Client: Which surface does this antibody Fv cover on its target, a lytic transglycosylase domain-containing protein from Burkholderiaceae?

Target: MTKISLIIIASTLLASFNAKADCFDDAANLHNICGKVQCRYLIRPNILRAIAKVESNFNQRAVGYNQNGTRDLGLMQINSIHLPVLRKFGITENHLYDGCTSIYIGAWIYRQNIDIYGDTWNAVGAYNSRTPYYRDIYARKVYVALMAMNSVQLASN

Starting Fv: VH: EVKLVESGGGLVKPGGSLKLSCAASGFTFSDYNMSWVRQTPEKRLEWVATIEADGSGIYSLDSVKGRFTFFRDNARNTLYLQMSSLRSEDTAMYFCSRAAAFNAFPYWGQGTLVTVSS VL: DVLMTQTPLSLPVGLGDQASISCRSSQSLLVFLNLNYLEWYLQKPGQSPKLLIYKASSRDSGVPDRFSGSGSGTDFTLKISRVEAEDLGVYYCFQAGDYPYTFGGGTKLEIK

Predicted structure:
Amino acid sequence: MTKISLIIIASTLLASFNAKADCFDDAANLHNICGKVQCRYLIRPNILRAIAKVESNFNQRAVGYNQNGTRDLGLMQINSIHLPVLRKFGITENHLYDGCTSIYIGAWIYRQNIDIYGDTWNAVGAYNSRTPYYRDIYARKVYVALMAMNSVQLASN
Amino acid sequence: EVKLVESGGGLVKPGGSLKLSCAASGFTFSDYNMSWVRQTPEKRLEWVATIEADGSGIYSLDSVKGRFTFFRDNARNTLYLQMSSLRSEDTAMYFCSRAAAFNAFPYWGQGTLVTVSS
Amino acid sequence: DVLMTQTPLSLPVGLGDQASISCRSSQSLLVFLNLNYLEWYLQKPGQSPKLLIYKASSRDSGVPDRFSGSGSGTDFTLKISRVEAEDLGVYYCFQAGDYPYTFGGGTKLEIK
Repeated sequence: MTKISLIIIASTLLASFNAKADCFDDAANLHNICGKVQCRYLIRPNILRAIAKVESNFNQRAVGYNQNGTRDLGLMQINSIHLPVLRKFGITENHLYDGCTSIYIGAWIYRQNIDIYGDTWNAVGAYNSRTPYYRDIYARKVYVALMAMNSVQLASN
Repeated sequence: EVKLVESGGGLVKPGGSLKLSCAASGFTFSDYNMSWVRQTPEKRLEWVATIEADGSGIYSLDSVKGRFTFFRDNARNTLYLQMSSLRSEDTAMYFCSRAAAFNAFPYWGQGTLVTVSS
Repeated sequence: DVLMTQTPLSLPVGLGDQASISCRSSQSLLVFLNLNYLEWYLQKPGQSPKLLIYKASSRDSGVPDRFSGSGSGTDFTLKISRVEAEDLGVYYCFQAGDYPYTFGGGTKLEIK
């Protein structure tokens, strides 16, 4: 197995994980600290990556339109309902199209879910909907994306 | 090119009024929070106010509440500061600044001088 | 209000020397998103302040890598690895984590 072949084949998926994905590890680590100690339930960085795959296929410029007039913005599809709190910290709608900013905020949203549901597929599904029907459909989509990433990771090891 | 130009400073007696303007260009003004920061003659920097991008939130020092009114006109790309009941401690160079994500201020105007003296 | 204490107040250095400036806040700046809302600014004579560092350790665009920020919570440091003549001026730390936002008192970097 040549190093050159692995680098080329893996680089598009590893670039998704490594070049922009330092932010997934960083965002998980930031949100796994609760006060001075590690949080009870840990965010796994690969769950955030799988969410990004499902939400936007890693497209930083993605926009979704909801029937209630809200929009879903950027790589993690951050709902515009969050904008009032984000603006207090200088984060406006335009900043949600920055991939790392989107990931940090997506992790903050997921932290809220994982604190309620634990490290479970219900927490994952709640990123999309707390309605059980839609929640469970979404959780399965993220599971499939996660399994695909784990297969690539094992192959490159 | 991001450009911020303050104007409206001058010499005024205590109790007087001034209106400061900050003309913005080179960016989409309505996308950004804007702030006023002042520098005293002793060279201390003091944040004065932040106005959210859509004008929905205005945050300011308690010492200027009731005396200073902050507003923005997104159609004219202009930030305003209406000052009244001016005191000698309001003497400063007044800067406008464009906020970035996480409340950093990478862009500042040149400032406009307000002198409050009898 | 969050008190920002800078030390030293004046820092004479030789060209090419390392410089280190300390900033301490009266409360933790590790807040929303678990980020440190601590910034460093340089003001050269006759100029507006210029952003150097935000989020405690991130350099603004165009800032040379000889500037580095470190620290978390309440204790923060700006280091300049090799001082150049263009680095002279007054350095301010700034917290944007809690209203009202507050600056440190400044540190004058000057050639001895």

Consultant: It covers a patch of helices and loops, mainly target residues 85–95, with Leu30, His31, Ile33, Ile105 and Trp108 alongside. All structures and outcomes here are computed, not measured. Numbering is sequential along each chain, and I call antibody residues heavy or light.

Heavy CDR1 meets target Thr92, Asn94 and His95, heavy CDR2 faces target Arg87, and heavy CDR3 hydrogen-bonds to the target backbone from Lys88 to Gly90. Light CDR1 lies against a largely hydrophobic face that includes target Phe89 and Trp108.

Client: What happens with heavy Phe102→Leu and light Ser58→Asn?

Consultant: Predicted binding is weaker. Heavy Phe102, in CDR3, rests on target Ile91 and shares a backbone hydrogen bond with target Phe89, while light Ser58, in CDR2, has no consistent contact. The mutant cannot be placed reliably, so losing the ring is only the likelier explanation.

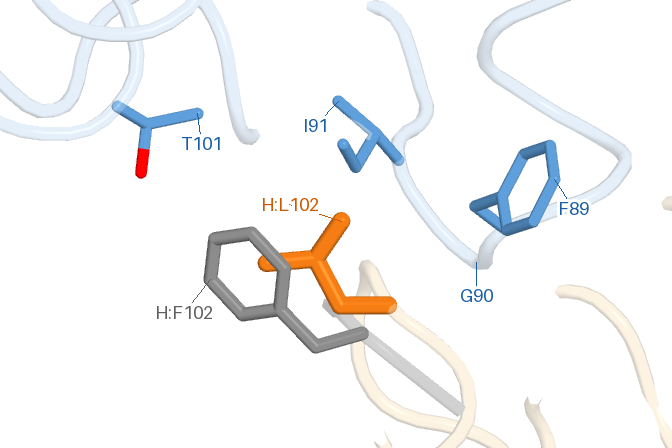
Heavy Phe102→Leu is overlaid on the earlier pose, with the old side chain gray, the new one orange, and target Phe89, Gly90, Ile91 and Thr101 blue. Throughout, dashed lines are the polar contacts of just the one model drawn; some don't hold up in repeat predictions, and the text doesn't count them.

Client: And heavy Ala101→Ile with heavy Phe102→Leu?

Consultant: That pair is predicted to be deleterious. Heavy residue 101 trades target His95 for Ile91, and the leucine keeps the phenylalanine's contacts. However, heavy Tyr32 leaves target His95, and heavy Asp31 and Asn103 each lose a backbone hydrogen bond. Reshaping two adjacent side chains may disturb how the heavy loops sit.

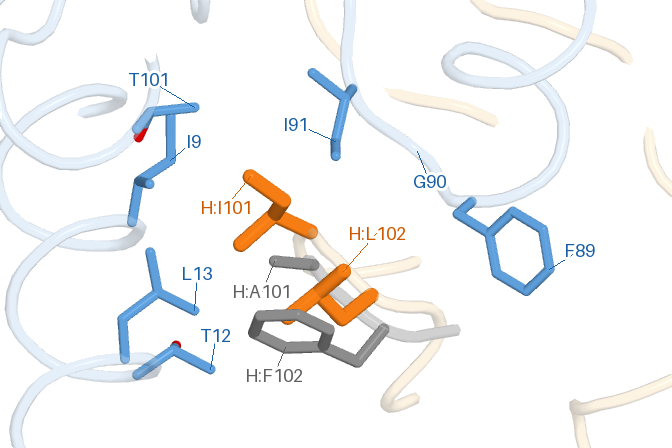
Heavy Ala101→Ile and Phe102→Leu appear in the new pose, near target residues including Phe89, Ile91 and Thr101.

Client: What about heavy Ser56→Gln with light Leu33→Phe?

Consultant: Binding is predicted to be weaker. Heavy Ser56 only grazes target Arg87, whereas light Leu33 nestles against target His31, Ile105 and Trp108. A rigid ring may fit poorly there, but there is no dependable model of the mutant to show it.

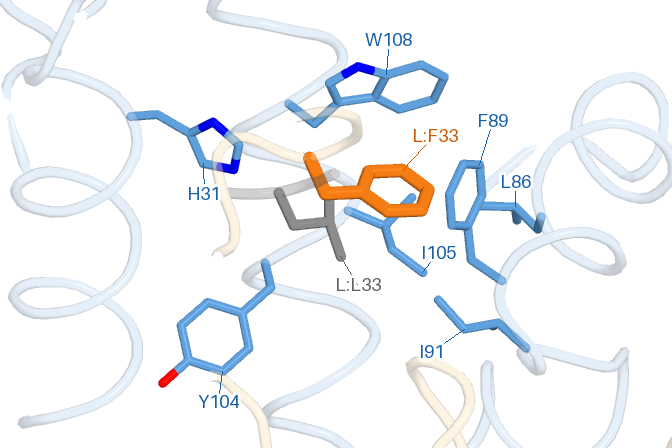
Light Leu33→Phe is shown among target residues including His31, Ile105 and Trp108.

Client: How do heavy Asp31→Glu and light Phe32→Tyr fare?

Consultant: They give weaker predicted binding. Heavy Glu31 keeps the contacts with target Thr92 and Asn94. Light Tyr32 retains target Leu86, Phe89 and Trp108 and adds Val85, although light Leu33 loses target His31. A hydroxyl may be costly in such greasy surroundings, but the contacts give no clear explanation.

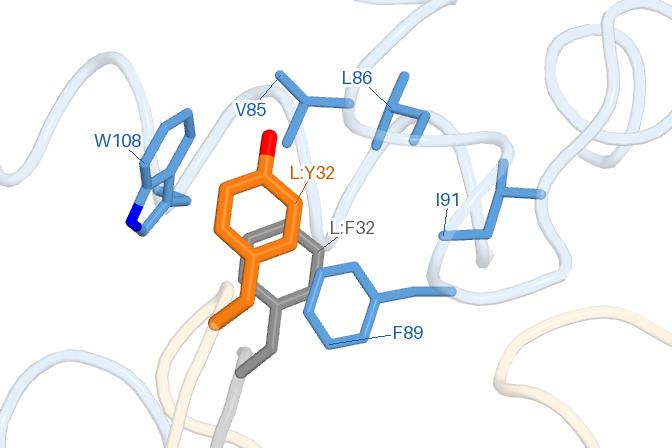
Light Phe32→Tyr is shown with target Val85, Leu86, Phe89, Ile91 and Trp108.

Client: What do heavy Ala100→Leu and light Asn34→Met do?

Consultant: They are predicted to be strongly deleterious. Light Asn34 hydrogen-bonds to the backbone of target Leu30 and Ile33, which methionine's side chain cannot reproduce. Heavy Ala100 brushes target Gly90 and His95, where leucine might be crowded. Either could matter, and the mutant's placement is uncertain.

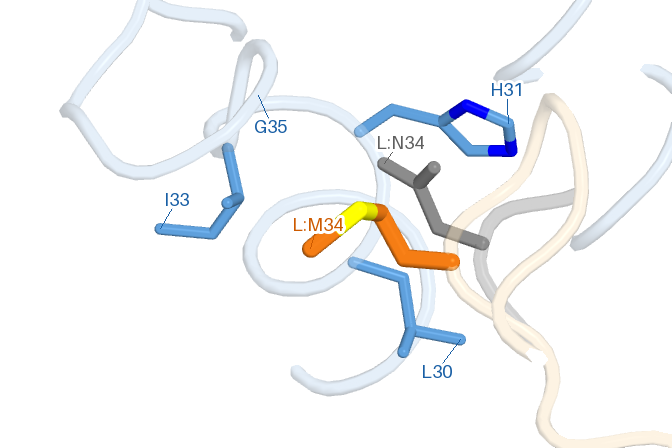
Light Asn34→Met is overlaid on the earlier pose beside target Leu30, His31, Ile33 and Gly35.

Client: Suppose heavy Ala100→Gly accompanies heavy Phe102→Leu?

Consultant: Predicted binding is much weaker, so the starting Fv remains the best design so far. No trustworthy pose emerges. Glycine may loosen CDR3 just as the ring resting on target Ile91 disappears, though their effects cannot be separated.

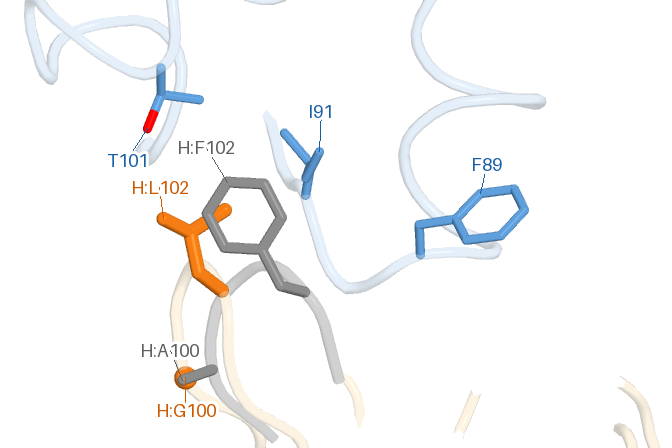
Heavy Ala100→Gly and Phe102→Leu are overlaid on the earlier pose with target Phe89, Ile91 and Thr101.

Client: And heavy Asp54→Glu with heavy Ala100→Gly?

Consultant: This pair is predicted to be beneficial, and both swaps carry forward. Heavy residue 54 loses its salt bridge to target Arg87, while heavy Gly100 still only skims the target. Light Tyr99 gains packing and a hydrogen bond with target Lys88, but heavy Phe102 and Asn103 give up hydrogen bonds to the target backbone. These mixed changes do not explain the gain. Glycine is evidently acceptable here with heavy Phe102 present.

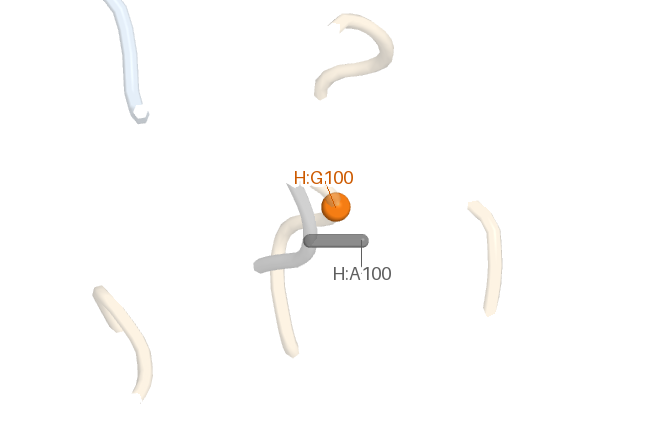
Heavy Ala100→Gly is shown with no target residue close enough to draw.

Client: On that background, what of heavy Ala104→Lys and light Leu33→Met?

Consultant: Predicted binding is stronger, making this the best design so far. Light Met33 keeps target Ile105 and Trp108 and also reaches Tyr104, plausibly because a flexible, unbranched chain can follow the helix surface. Heavy residue 104 has no lasting contact before or after. The heavy Phe102 and Asn103 hydrogen bonds return, while light Tyr99 releases target Lys88. Methionine offers the more visible explanation, but lysine could act indirectly through CDR3.

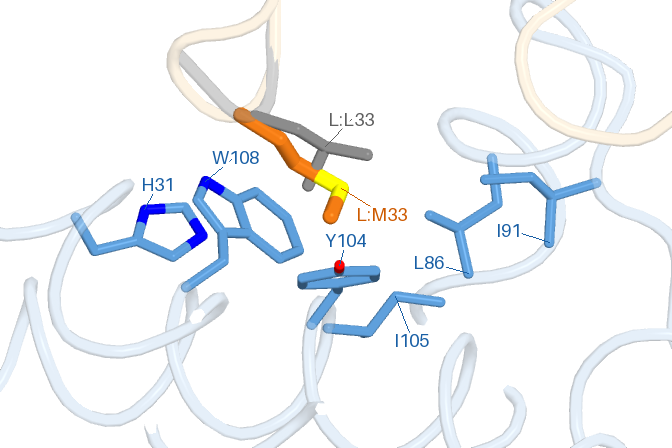
Light Leu33→Met is shown among target residues including Tyr104, Ile105 and Trp108.

Client: How about heavy Phe102→Asn and light Asn34→Lys?

Consultant: The mutant's predicted binding is much weaker. Its pose is unresolved, but chemistry suggests two costs. Asparagine offers target Ile91 little hydrophobic surface, and lysine is probably too long to replace the amide that bonds to the backbone of target Leu30 and Ile33.

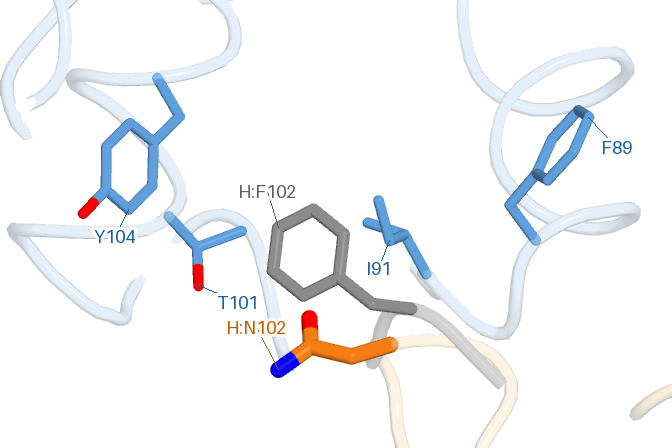
Heavy Phe102→Asn is overlaid on the earlier pose with target Phe89, Ile91, Thr101 and Tyr104.

Client: What comes of heavy Ala99→Gly with heavy Phe102→Leu?

Consultant: The prediction is strongly deleterious. Heavy Leu102 touches target Tyr104, abandoning Ile91 and the backbone bond with Phe89. Heavy Gly99 gains only a glancing contact with target His95. Heavy Asn33 and Glu52 lose contacts with target Arg87, and heavy Asn103 loses its bond to target Lys88, suggesting a disturbance that spreads beyond the swapped residues.

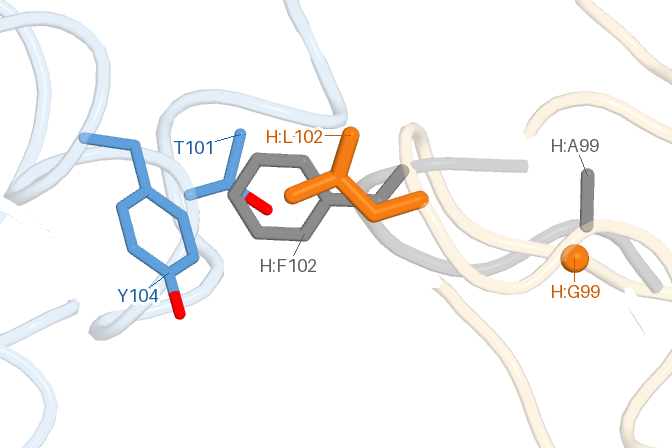
Heavy Ala99→Gly and Phe102→Leu appear in the new pose with target Thr101 and Tyr104.

Client: And heavy Asp31→His with heavy Phe102→Asp?

Consultant: Much weaker binding is predicted. Aspartate would put a charge against hydrophobic target Ile91, while histidine may upset the fit of heavy CDR1 against target Thr92 and Asn94. Both are inferences from the old contacts, since the mutant has no reliable placement.

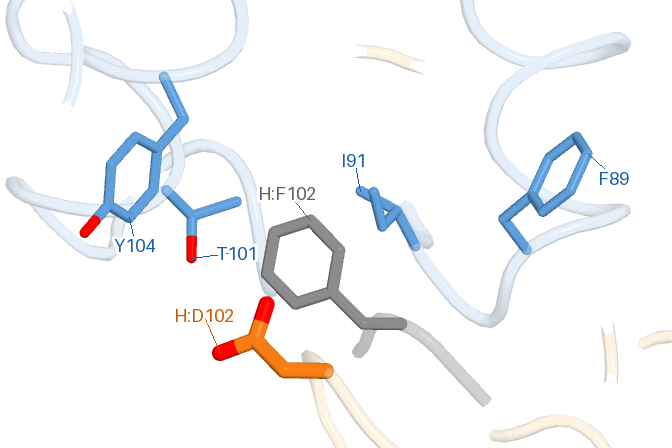
Heavy Phe102→Asp is overlaid on the earlier pose with target Phe89, Ile91, Thr101 and Tyr104.

Client: What about heavy Asn33→Thr and light Val31→Asn?

Consultant: Together they are predicted to be strongly deleterious. Heavy Asn33 hydrogen-bonds to the backbone of target Arg87, which the shorter threonine may not reach. Light Val31 leans on target Phe89, a less natural partner for a polar amide. The new contacts cannot be modelled with confidence.

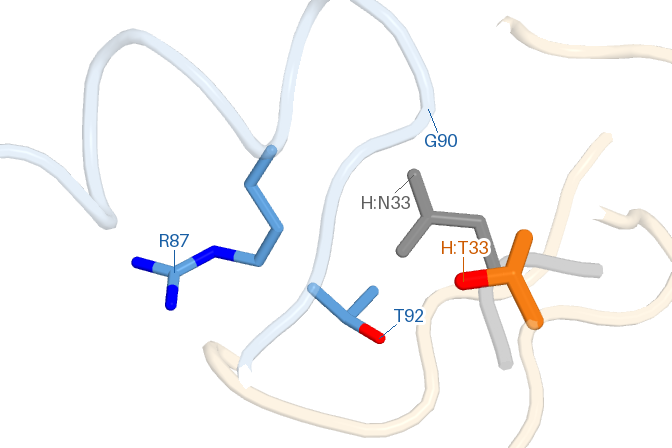
Heavy Asn33→Thr is shown with target Arg87, Gly90 and Thr92.

Client: How does heavy Ile58→Thr with heavy Asn103→Leu compare?

Consultant: Predicted binding is far weaker. Heavy Asn103 bonds to the backbone of target Lys88, Phe89 and Gly90 and lies against Phe89, whereas leucine holds no stable contact. Heavy Asp31 and Tyr32 lose their grip too. Heavy residue 58 has no regular partner in either form, so the missing amide is the likelier cause: leucine is similar in size, but its side chain cannot hydrogen-bond.

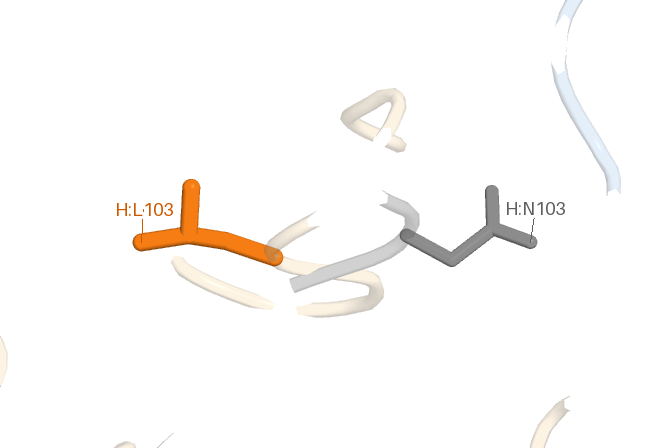
Heavy Asn103→Leu appears in the new pose, with no target residue close enough to draw.

Client: What happens with heavy Ala101→Ile and light Ser58→Asn?

Consultant: Predicted binding is stronger, and both swaps join the best design so far. Heavy Ile101 keeps target His95 and adds Ile91, plausibly filling space that alanine leaves open. Light residue 58 still has no persistent contact. Elsewhere, heavy Asp31 gains a hydrogen bond to target Asn94, heavy Glu54 forms a salt bridge with target Arg87, and light Met33 reaches target His31.

Each swap also appears in an earlier, weaker-predicted mutant beside heavy Phe102→Leu. That points toward the leucine as the problem there, although the background differs.

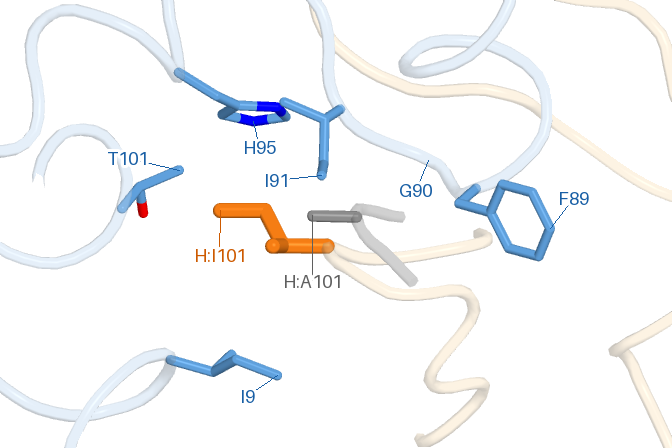
Heavy Ala101→Ile is shown among target residues including Phe89, Ile91 and His95.

Client: And heavy Ser56→Glu with light Val31→Lys?

Consultant: These swaps are predicted to be deleterious. Heavy Ser56 sits against target Arg87 and light Val31 against target Phe89, and neither replacement keeps its contact, though heavy Glu54 gains packing against that arginine. Long, charged side chains may prefer solvent here. Placing a glutamate near an arginine does not guarantee a salt bridge.

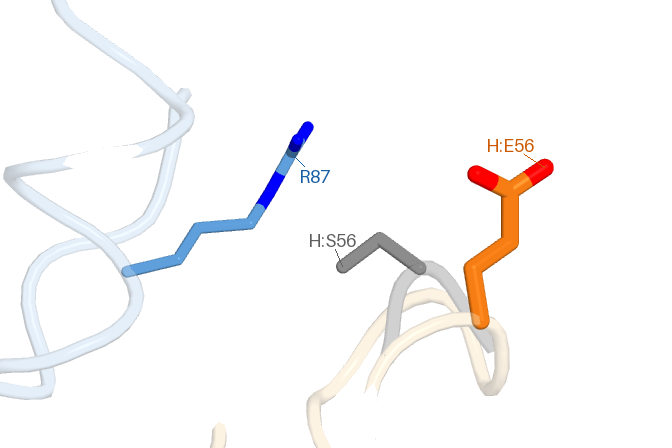
Heavy Ser56→Glu is shown with target Arg87.

Client: What do light Tyr54→Met and light Asn58→His do?

Consultant: They make predicted binding much weaker. Neither position consistently touches the target before or after, yet the pose shifts. Heavy Ile101 and Phe102 pick up target Thr101 and Tyr104 respectively, while heavy Asp31 loses its hydrogen bonds and heavy Tyr32 leaves target His95. Light Tyr54, a framework residue, may support the binding loops, but its role is not isolated.

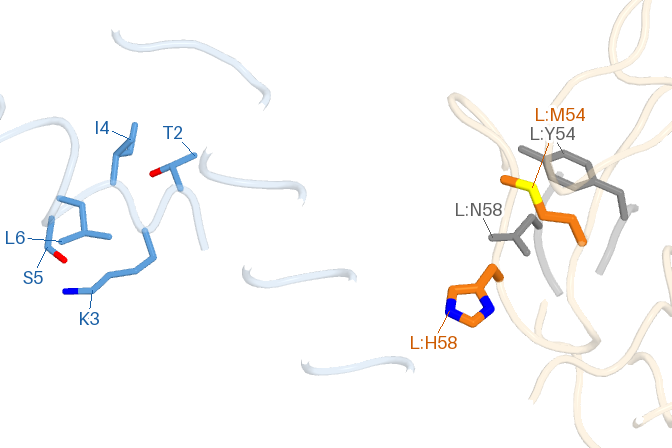
Light Tyr54→Met and Asn58→His are shown with target Thr2 through Leu6.

Client: Which design is best overall?

Consultant: The one carrying heavy Asp54→Glu, Ala100→Gly, Ala101→Ile and Ala104→Lys, with light Leu33→Met and Ser58→Asn. Its predicted binding is much stronger than the starting Fv's, and its interface is modelled with confidence.

Its sequence: VH: EVKLVESGGGLVKPGGSLKLSCAASGFTFSDYNMSWVRQTPEKRLEWVATIEAEGSGIYSLDSVKGRFTFFRDNARNTLYLQMSSLRSEDTAMYFCSRAGIFNKFPYWGQGTLVTVSS VL: DVLMTQTPLSLPVGLGDQASISCRSSQSLLVFMNLNYLEWYLQKPGQSPKLLIYKASNRDSGVPDRFSGSGSGTDFTLKISRVEAEDLGVYYCFQAGDYPYTFGGGTKLEIK

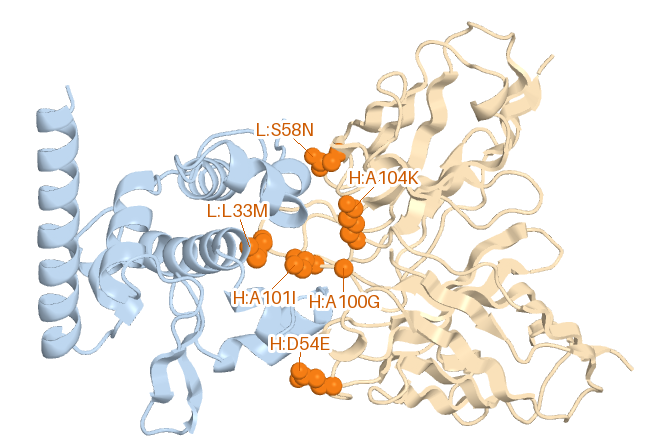
The whole final complex shows the target in pale blue, the binder in pale orange, and side chains that differ from the start as orange spheres.

Client: So what does this target want from a binder?

Consultant: The predictions favor hydrophobic packing combined with hydrogen bonds to the target's exposed backbone. In heavy CDR3, that means Ile101 and aromatic Phe102 against target Ile91, with the heavy Asn103 amide along target residues 88–90. In light CDR1, they favor nonpolar Val31 and Phe32 at target Phe89, and flexible light Met33 across target Tyr104, Ile105 and Trp108.

Around this core, heavy Asn33 and light Asn34 supply amides for the target backbone, heavy Asp31 and Tyr32 hold target Thr92, Asn94 and His95, and acidic heavy Glu54 meets target Arg87.

Because the swaps come in pairs, single-position preferences remain inferences. With that limit, the predictions argue against replacing heavy Phe102 with leucine or a polar residue, removing the backbone-binding asparagines, making light residue 31 polar or charged, and assuming that a residue without target contacts is free to change.